# Designing a minibinder for a FAS1-like dehydratase domain

Covering a site that mixes greasy side chains with a polar strand backbone poses a chemical problem: a binder must exclude water while replacing the hydrogen bonds that water supplied. Our target is a FAS1-like dehydratase domain-containing protein from Chloroflexota. All structures and outcomes here are computed, and none comes from an assay.

Target sequence: MDYSALKTGEIISSESIHLDRETVANFRNAVDDQSLLSICAEGETLVPPMAAAALSFRGAIKALEIPGGTLHLSQEITFYKSLNVGNKIKCEATITRNSIRKELRFIQIETCVTDEIKDKVLIGKSTITIPEVNQNE

Starting binder, 73 residues: MKIYKTTFEIIVPKEMLSDVFKDINNDFIKGFINRGNFVKIEKPIRVSMDVEIEELDDGTVRITVTIIRVEEN

The two are predicted to dock like this:
């Protein structure tokens, strides 16, 4: 992946996701959600907030081919509203920073999740670092 | 506005850094998922995790993790 070609403002992922029961259940199983609160759950129609956040970021991970062991220096998520099972969301990931400092590349990715009426559900921001390979000799 | 902040440090050999990051990321996701699985969002909530890494002279690394949760009025 040639990270130097990424431009600030570039939309690198745009998907629509249907949050059906299977999708939500797959997320809960993947994070081993067996806490007592989960067992005594109310509102089984609610989508866990972090499920939407995680799903919104996976498109960017694929688009950027982010290597295993990539260092995530910061992650920030602002949640504005809840989602229910059955809702459809649109997830967009945008590059908001791509800079080099002290032999490290800093890439900042912003994810925006909107619902069917175009209201914001969450905004995520993640900053990753990639060692800059010196290819100039 | 309510602000909750937690900071902790881990010192590990440099070769263990990748494994420790996987554990930190998993704990962050798991911790917020368990607390938020059945919480309806009625006002904006912002959560963040910031990781600072410092290489020490003896070949170890100090990892400082700061987790902040802000609940707006």
């Amino acid at each position: 992946m040639d990270y130097s070609a990424l431009k600030t403002g570039e939309i690198i992922s745009s998907e629509s996701i249907h949050l059906d029961r299977e999708t939500v259940a797959n997320f809960r199983n993947a994070v081993d959600d067996q806490s007592l609160l989960s067992i005594c759950a109310e509102g089984e129609t609610l989508v866990p907030p972090m499920a939407a956040a995680a799903l919104s970021f996976r498109g960017a991970i694929k688009a950027l081919e982010i290597p295993g062991g990539t260092l995530h220096l910061s992650q920030e998520i602002t949640f504005y509203k809840s989602l229910n099972v059955g809702n459809k969301i649109k997830c967009e990931a945008t590059i908001t920073r791509n800079s080099i400092r002290k032999e490290l590349r800093f890439i900042q990715i912003e994810t925006c999740v909107t619902d069917e009426i175009k209201d914001k559900v969450l905004i995520g921001k993640s900053t990753i670092t990639i060692p800059e390979v010196n290819q100039n000799e | 506005m309510k602000i909750y902040k937690t900071t902790f440090e881990i010192i590990v050999p440099k070769e263990m850094l990748s494994d420790v990051f996987k554990d930190i990321n998993n704990d962050f996701i798991k911790g917020f998922i368990n607390r938020g699985n059945f919480v309806k969002i009625e006002k904006p909530i912002r959560v963040s995790m910031d990781v600072e890494i410092e290489e020490l002279d003896d070949g170890t690394v100090r990892i400082t993790v700061t987790i902040i949760r802000v609940e707006e009025n």

Initially, the binder's second strand pairs with the backbone of target L73, Q75, I77 and F79. Each candidate edits the parent sequence, the best binder so far.

## K40L/D50N

Q: Should K40L/D50N be considered a gain-of-binding variant?

A: No, predicted binding is neutral. Before and after, loop position 40 only grazes target L46 and S82, and strand position 50 grazes target L73 and S74. These charges probably matter little at the fringe.

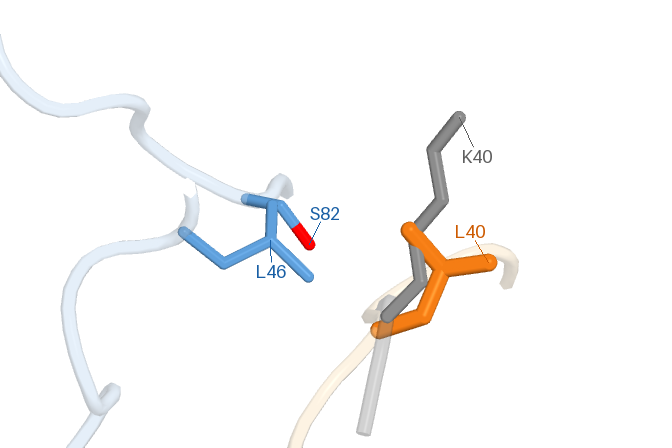
K40L near target L46 and S82, with the old side chain gray, the new orange and target residues blue. These views use one predicted model apiece and draw its polar contacts as dashes; the description keeps to bonds found in a majority of the models.

## I45V/R46K/V47I

Q: Is I45V/R46K/V47I a downgrade from the parent sequence?

A: No, it is predicted to be a lateral move. These conservative strand edits preserve the backbone pairing. Binder I47 additionally reaches target F79, while binder K46 keeps target E76 but loses T78.

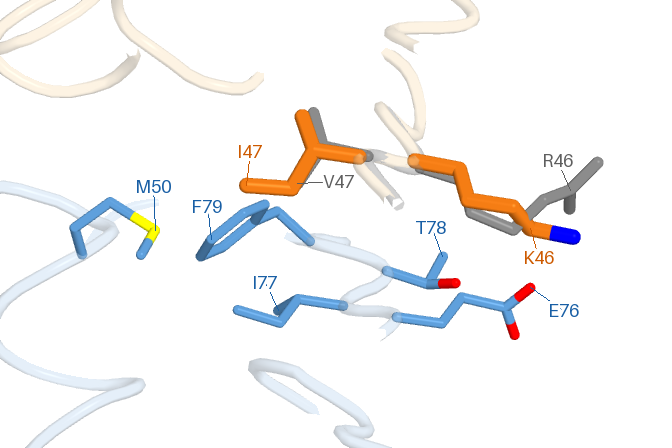
V47I and R46K beside target E76, I77, T78 and F79.

## M49L/V51W

Q: How does M49L/V51W change affinity?

A: It lowers predicted affinity. Both strand positions keep their backbone pairing, and the tryptophan adds a hydrogen bond to the backbone of target H72, so the contacts leave the decline unexplained.

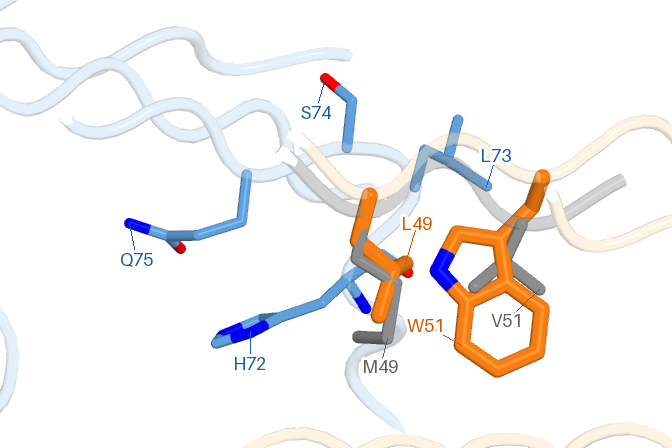
V51W and M49L beside target H72 through Q75.

## N34Y/V39L

Q: What does N34Y/V39L do to target recognition?

A: Predicted recognition improves, and both edits carry forward. Helix position 34 and loop position 39 go from glancing contacts to no steady ones. The binder shifts, losing the hydrogen bond from its N25 to target Q75. No direct contact explains the gain.

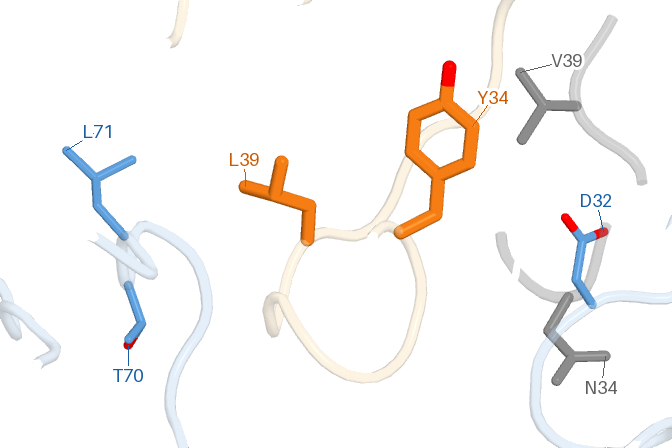
N34Y and V39L near target D32, T70 and L71, with the old binder overlaid on the new pose.

## F21Q/K22L/M49Y

Q: With F21Q/K22L/M49Y, does the binder hold on differently?

A: Yes, it is predicted to hold better, and all three edits are kept. None of these positions steadily touches the target before or after. The binder shifts again, bringing its T6, V12 and F38 against target H72, F79 and S126 respectively, so the benefit seems indirect. Its first strand now lies along the target's strand.

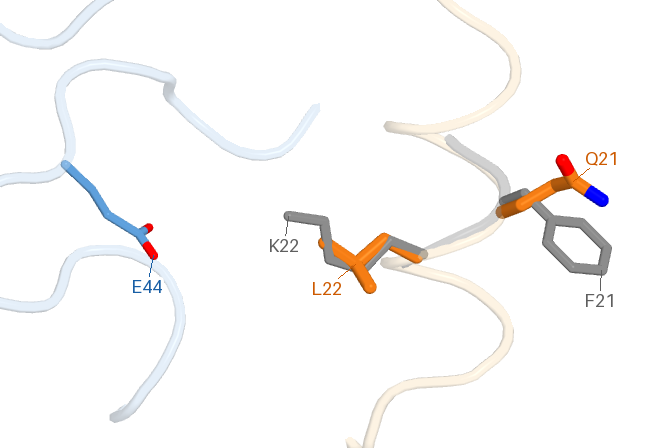
F21Q and K22L near target E44.

## V12Y/D23I

Q: Does V12Y/D23I gain binding?

A: No, predicted binding falls sharply. In the parent sequence, V12 rests on target F79, while helix residue D23 meets target P48 and M50 and hydrogen-bonds to the M50 backbone. Isoleucine's side chain cannot make that bond, and the binder settles differently, without these contacts.

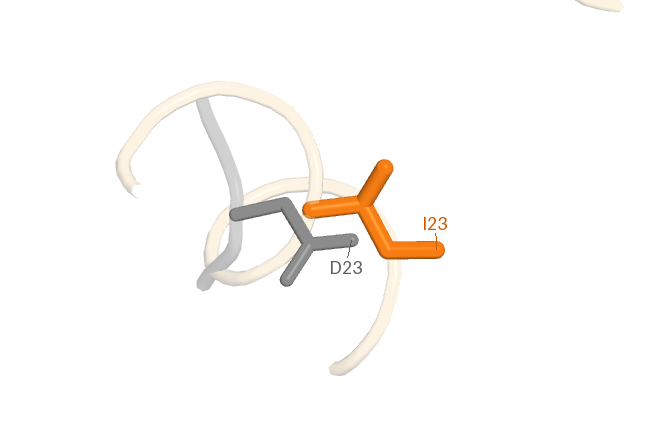
D23I, with no target residue close enough to draw.

## D23Y/F28M

Q: Should we count D23Y/F28M as a downgrade?

A: Yes, a large predicted one. Binder F28, in the second helix, lies against target L36, M50 and A51. The pose changes and neither replacement makes steady contact. Flexible methionine may fill that nonpolar patch less well than a ring.

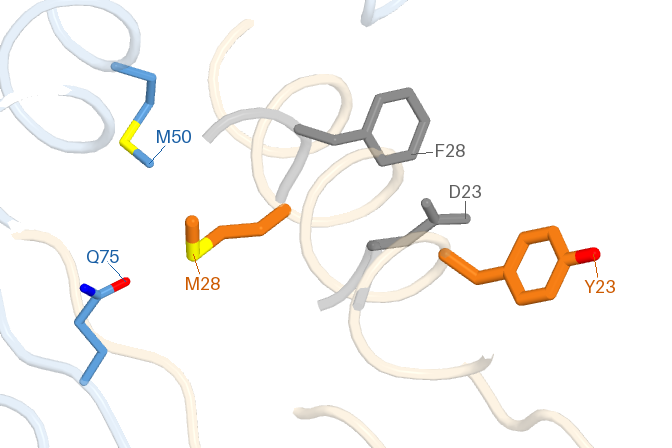
F28M and D23Y near target M50 and Q75.

## F8Y/L39K/V70I

Q: What happens to affinity with F8Y/L39K/V70I?

A: Predicted affinity drops steeply. In a different pose, binder position 8 loses target Q75, and position 39 trades packing on target L71 for glancing contacts. Position 70 stays uninvolved. The added hydroxyl and charge may both be costly to bury.

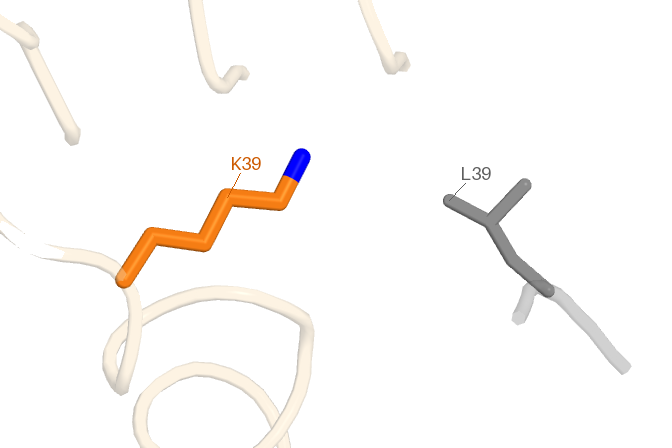
L39K, with no target residue nearby.

## N26S/L39W/K40E

Q: How well does N26S/L39W/K40E recognise the target?

A: Far less well, in the prediction. The binder shifts and all three positions lose contact. Its N26 only brushes the target, but its L39 covers target L71 and its K40 hydrogen-bonds to the target I66 backbone. Glutamate cannot replace lysine as a donor.

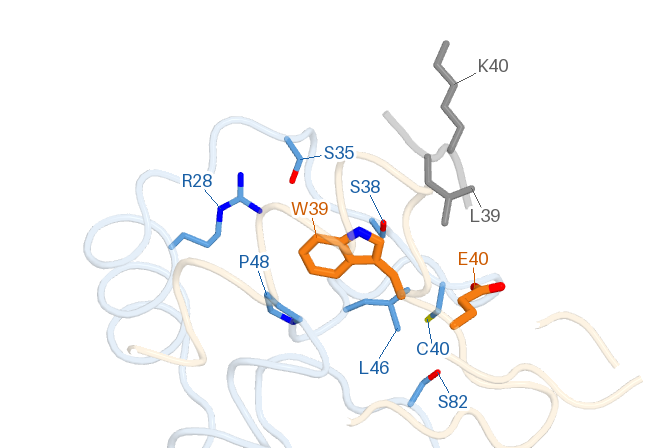
L39W and K40E near target L46, P48 and S82.

## P13S/F38W/K40G

Q: Does swapping in P13S/F38W/K40G alter the hold?

A: Yes, the modelled hold is much weaker. Binder position 13 loses target F79 and Y80, and position 40 loses its hydrogen bond. Binder F38 nestles among target I61, H72, S126 and I128, whereas tryptophan, perhaps too bulky there, meets target P49 and F79 in another pose.

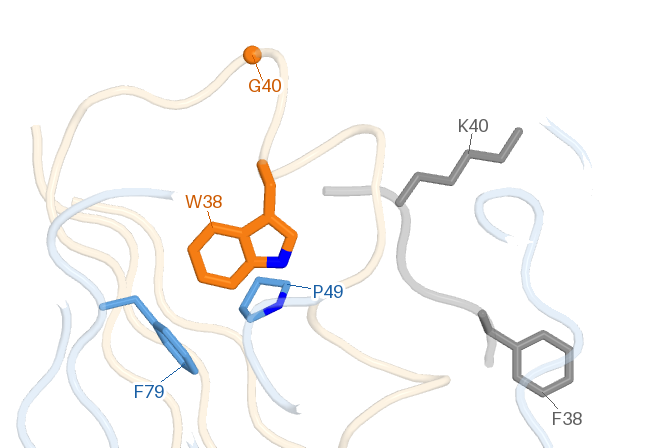
F38W and K40G near target P49 and F79.

## F8L/F28D

Q: Is F8L/F28D a gain-of-binding variant?

A: No, it loses much of its predicted binding. Both rings disappear, along with their contacts, and the pose changes. Aspartate seems poorly suited to the greasy patch around target M50.

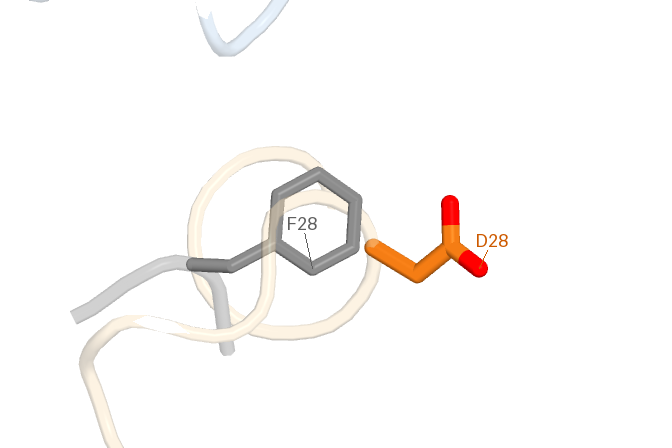
F28D, with no target residue in range.

## P13E/D23Y/F28I

Q: Would P13E/D23Y/F28I be a step down?

A: Yes, a large predicted step down. All three positions lose contact as the binder repositions. Isoleucine is nonpolar, but the accompanying edits prevent us from judging whether it could replace binder F28.

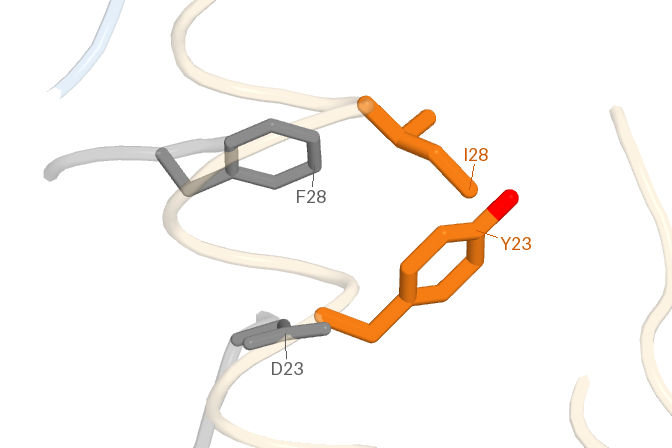
F28I and D23Y, with no target residue nearby.

## F8I/D19E

Q: How does affinity respond to F8I/D19E?

A: Predicted affinity falls. Binder position 8 still touches target Q75, and helix position 19 still touches target L46 and P49. The contacts offer no clear explanation, though losing the flat ring may worsen the fit.

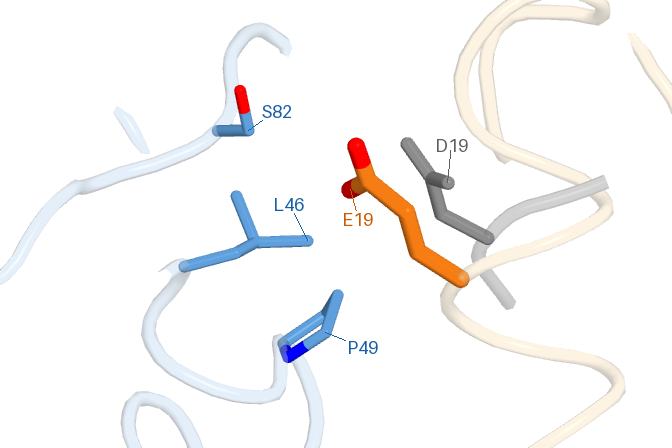
D19E beside target L46, P49 and S82.

## I11L/F32H

Q: What is the effect of I11L/F32H on recognition?

A: Predicted recognition is essentially unchanged. Binder position 11 keeps its bonds to target I77 and F79, which use backbone atoms that leucine also has. Helix position 32 exchanges target M50 and A54 for H72. The parent sequence stays.

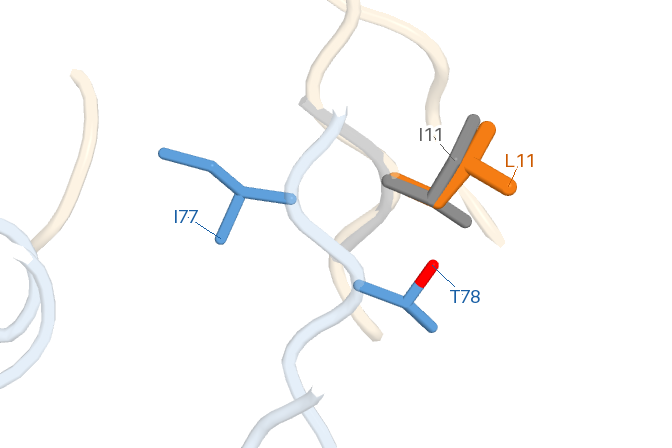
I11L beside target I77 and T78.

## I33M/G36M

Q: Does I33M/G36M change the binder's grip?

A: Yes, the predicted grip improves, and both edits are retained. Neither helix position has steady contact beforehand. Now binder M36 lies on target F57 and I61, while binder M33 just brushes target H72. Binder F8 also gains target M50 and H72. Covering nonpolar surface beyond glycine's reach plausibly helps, though neither edit is tested alone.

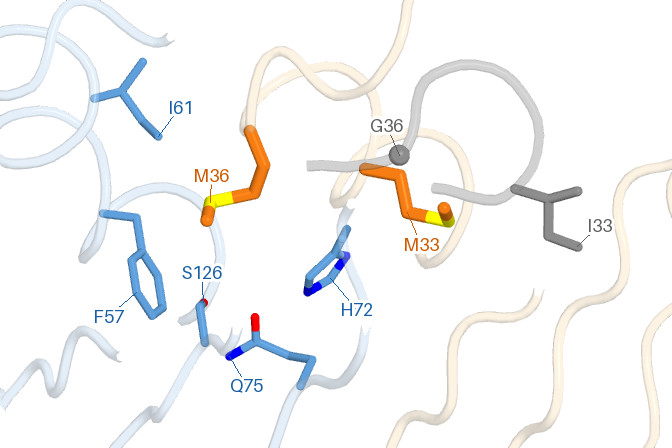
G36M and I33M near target F57, I61 and H72.

## F8Y/M16E

Q: Does binding gain from F8Y/M16E?

A: No, predicted binding is far weaker. Binder M16, in the first helix, lies against target P49, F79, K81 and S82, a partly greasy pocket where a charge probably fits badly. Both edited positions lose contact in a different pose.

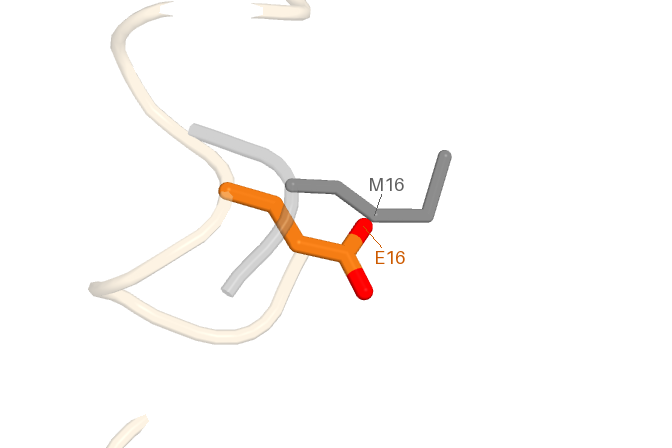
M16E, with no target residue close by.

## D23L/I29Y

Q: Is D23L/I29Y a downgrade?

A: Yes, a severe one in the model. Leucine forfeits the hydrogen bond to target M50, and binder position 29 loses its light touch on that residue. The binder shifts, also separating its I10 from target I77 and its V20 from target F79.

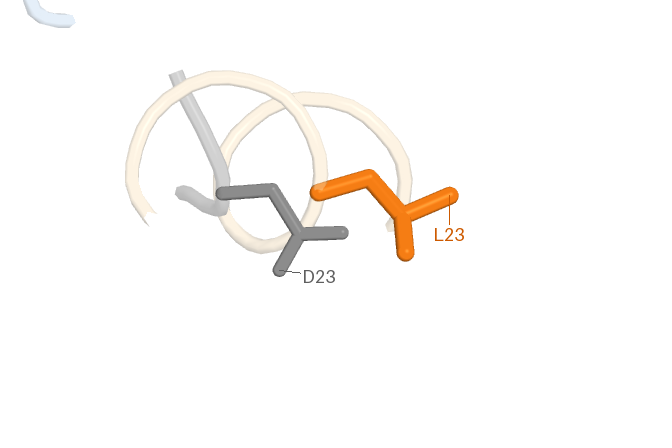
D23L, with no target residue in range.

## N25F/K30R/S48T

Q: Which way does N25F/K30R/S48T move affinity?

A: Sharply down, as computed. None of these positions has steady contact beforehand. Binder F25 now meets target H72 and Q75 and the other two graze the surface, but in a different pose, so these contacts may come at the expense of a better fit.

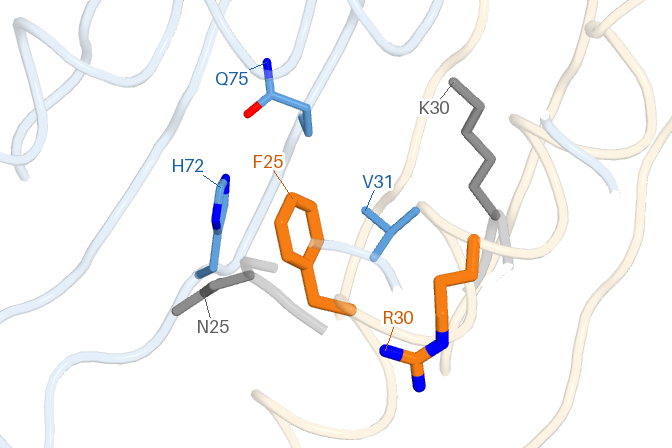
N25F and K30R near target V31, H72 and Q75.

## F8Y/D23G

Q: How does F8Y/D23G affect recognition?

A: Predicted recognition suffers greatly. The pose changes, and both binder positions lose their contacts around target M50. Glycine adds no bulk, so missing aspartate chemistry fits the position 23 results better than crowding does, though F8Y may contribute.

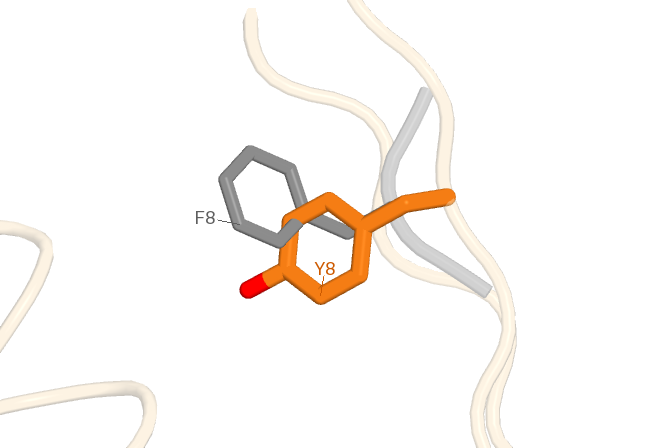
F8Y, with no target residue near enough to draw.

## What this target wants

The best design combines N34Y/V39L, F21Q/K22L/M49Y and I33M/G36M, and is predicted to bind far better than the start.

Final binder: MKIYKTTFEIIVPKEMLSDVQLDINNDFIKGFMYRMNFLKIEKPIRVSYDVEIEELDDGTVRITVTIIRVEEN

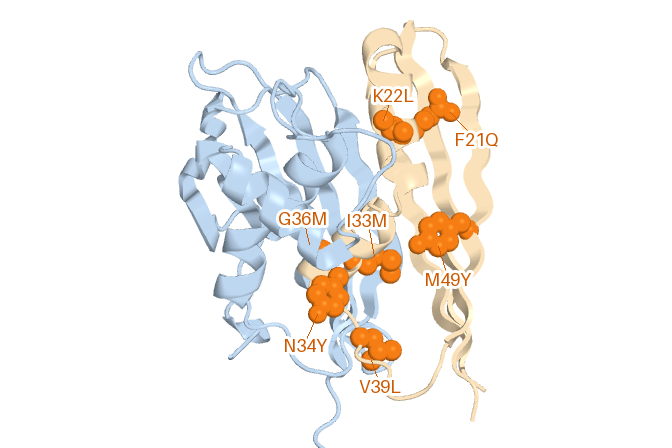
The final complex, with the target pale blue, the binder pale orange and changed side chains as orange spheres.

The predictions favor a paired strand backed by nonpolar packing. Binder T7, E9 and I11 hydrogen-bond through their backbones to target L73, Q75, I77 and F79. Binder I10, V12, P13, M16 and V20 cluster around target F79, while binder F8 and F28 cover target M50. Binder M36 extends the packing to target F57 and I61, beside F32, where histidine is tolerated in an earlier candidate. The favored polar anchor is binder D23, bonded to the target M50 backbone.

The predictions argue against replacing binder F8, D23 or F28, since every candidate doing so fares worse, and against putting charge into the greasy contacts. Because edits always come in groups, these preferences remain inferences about individual residues.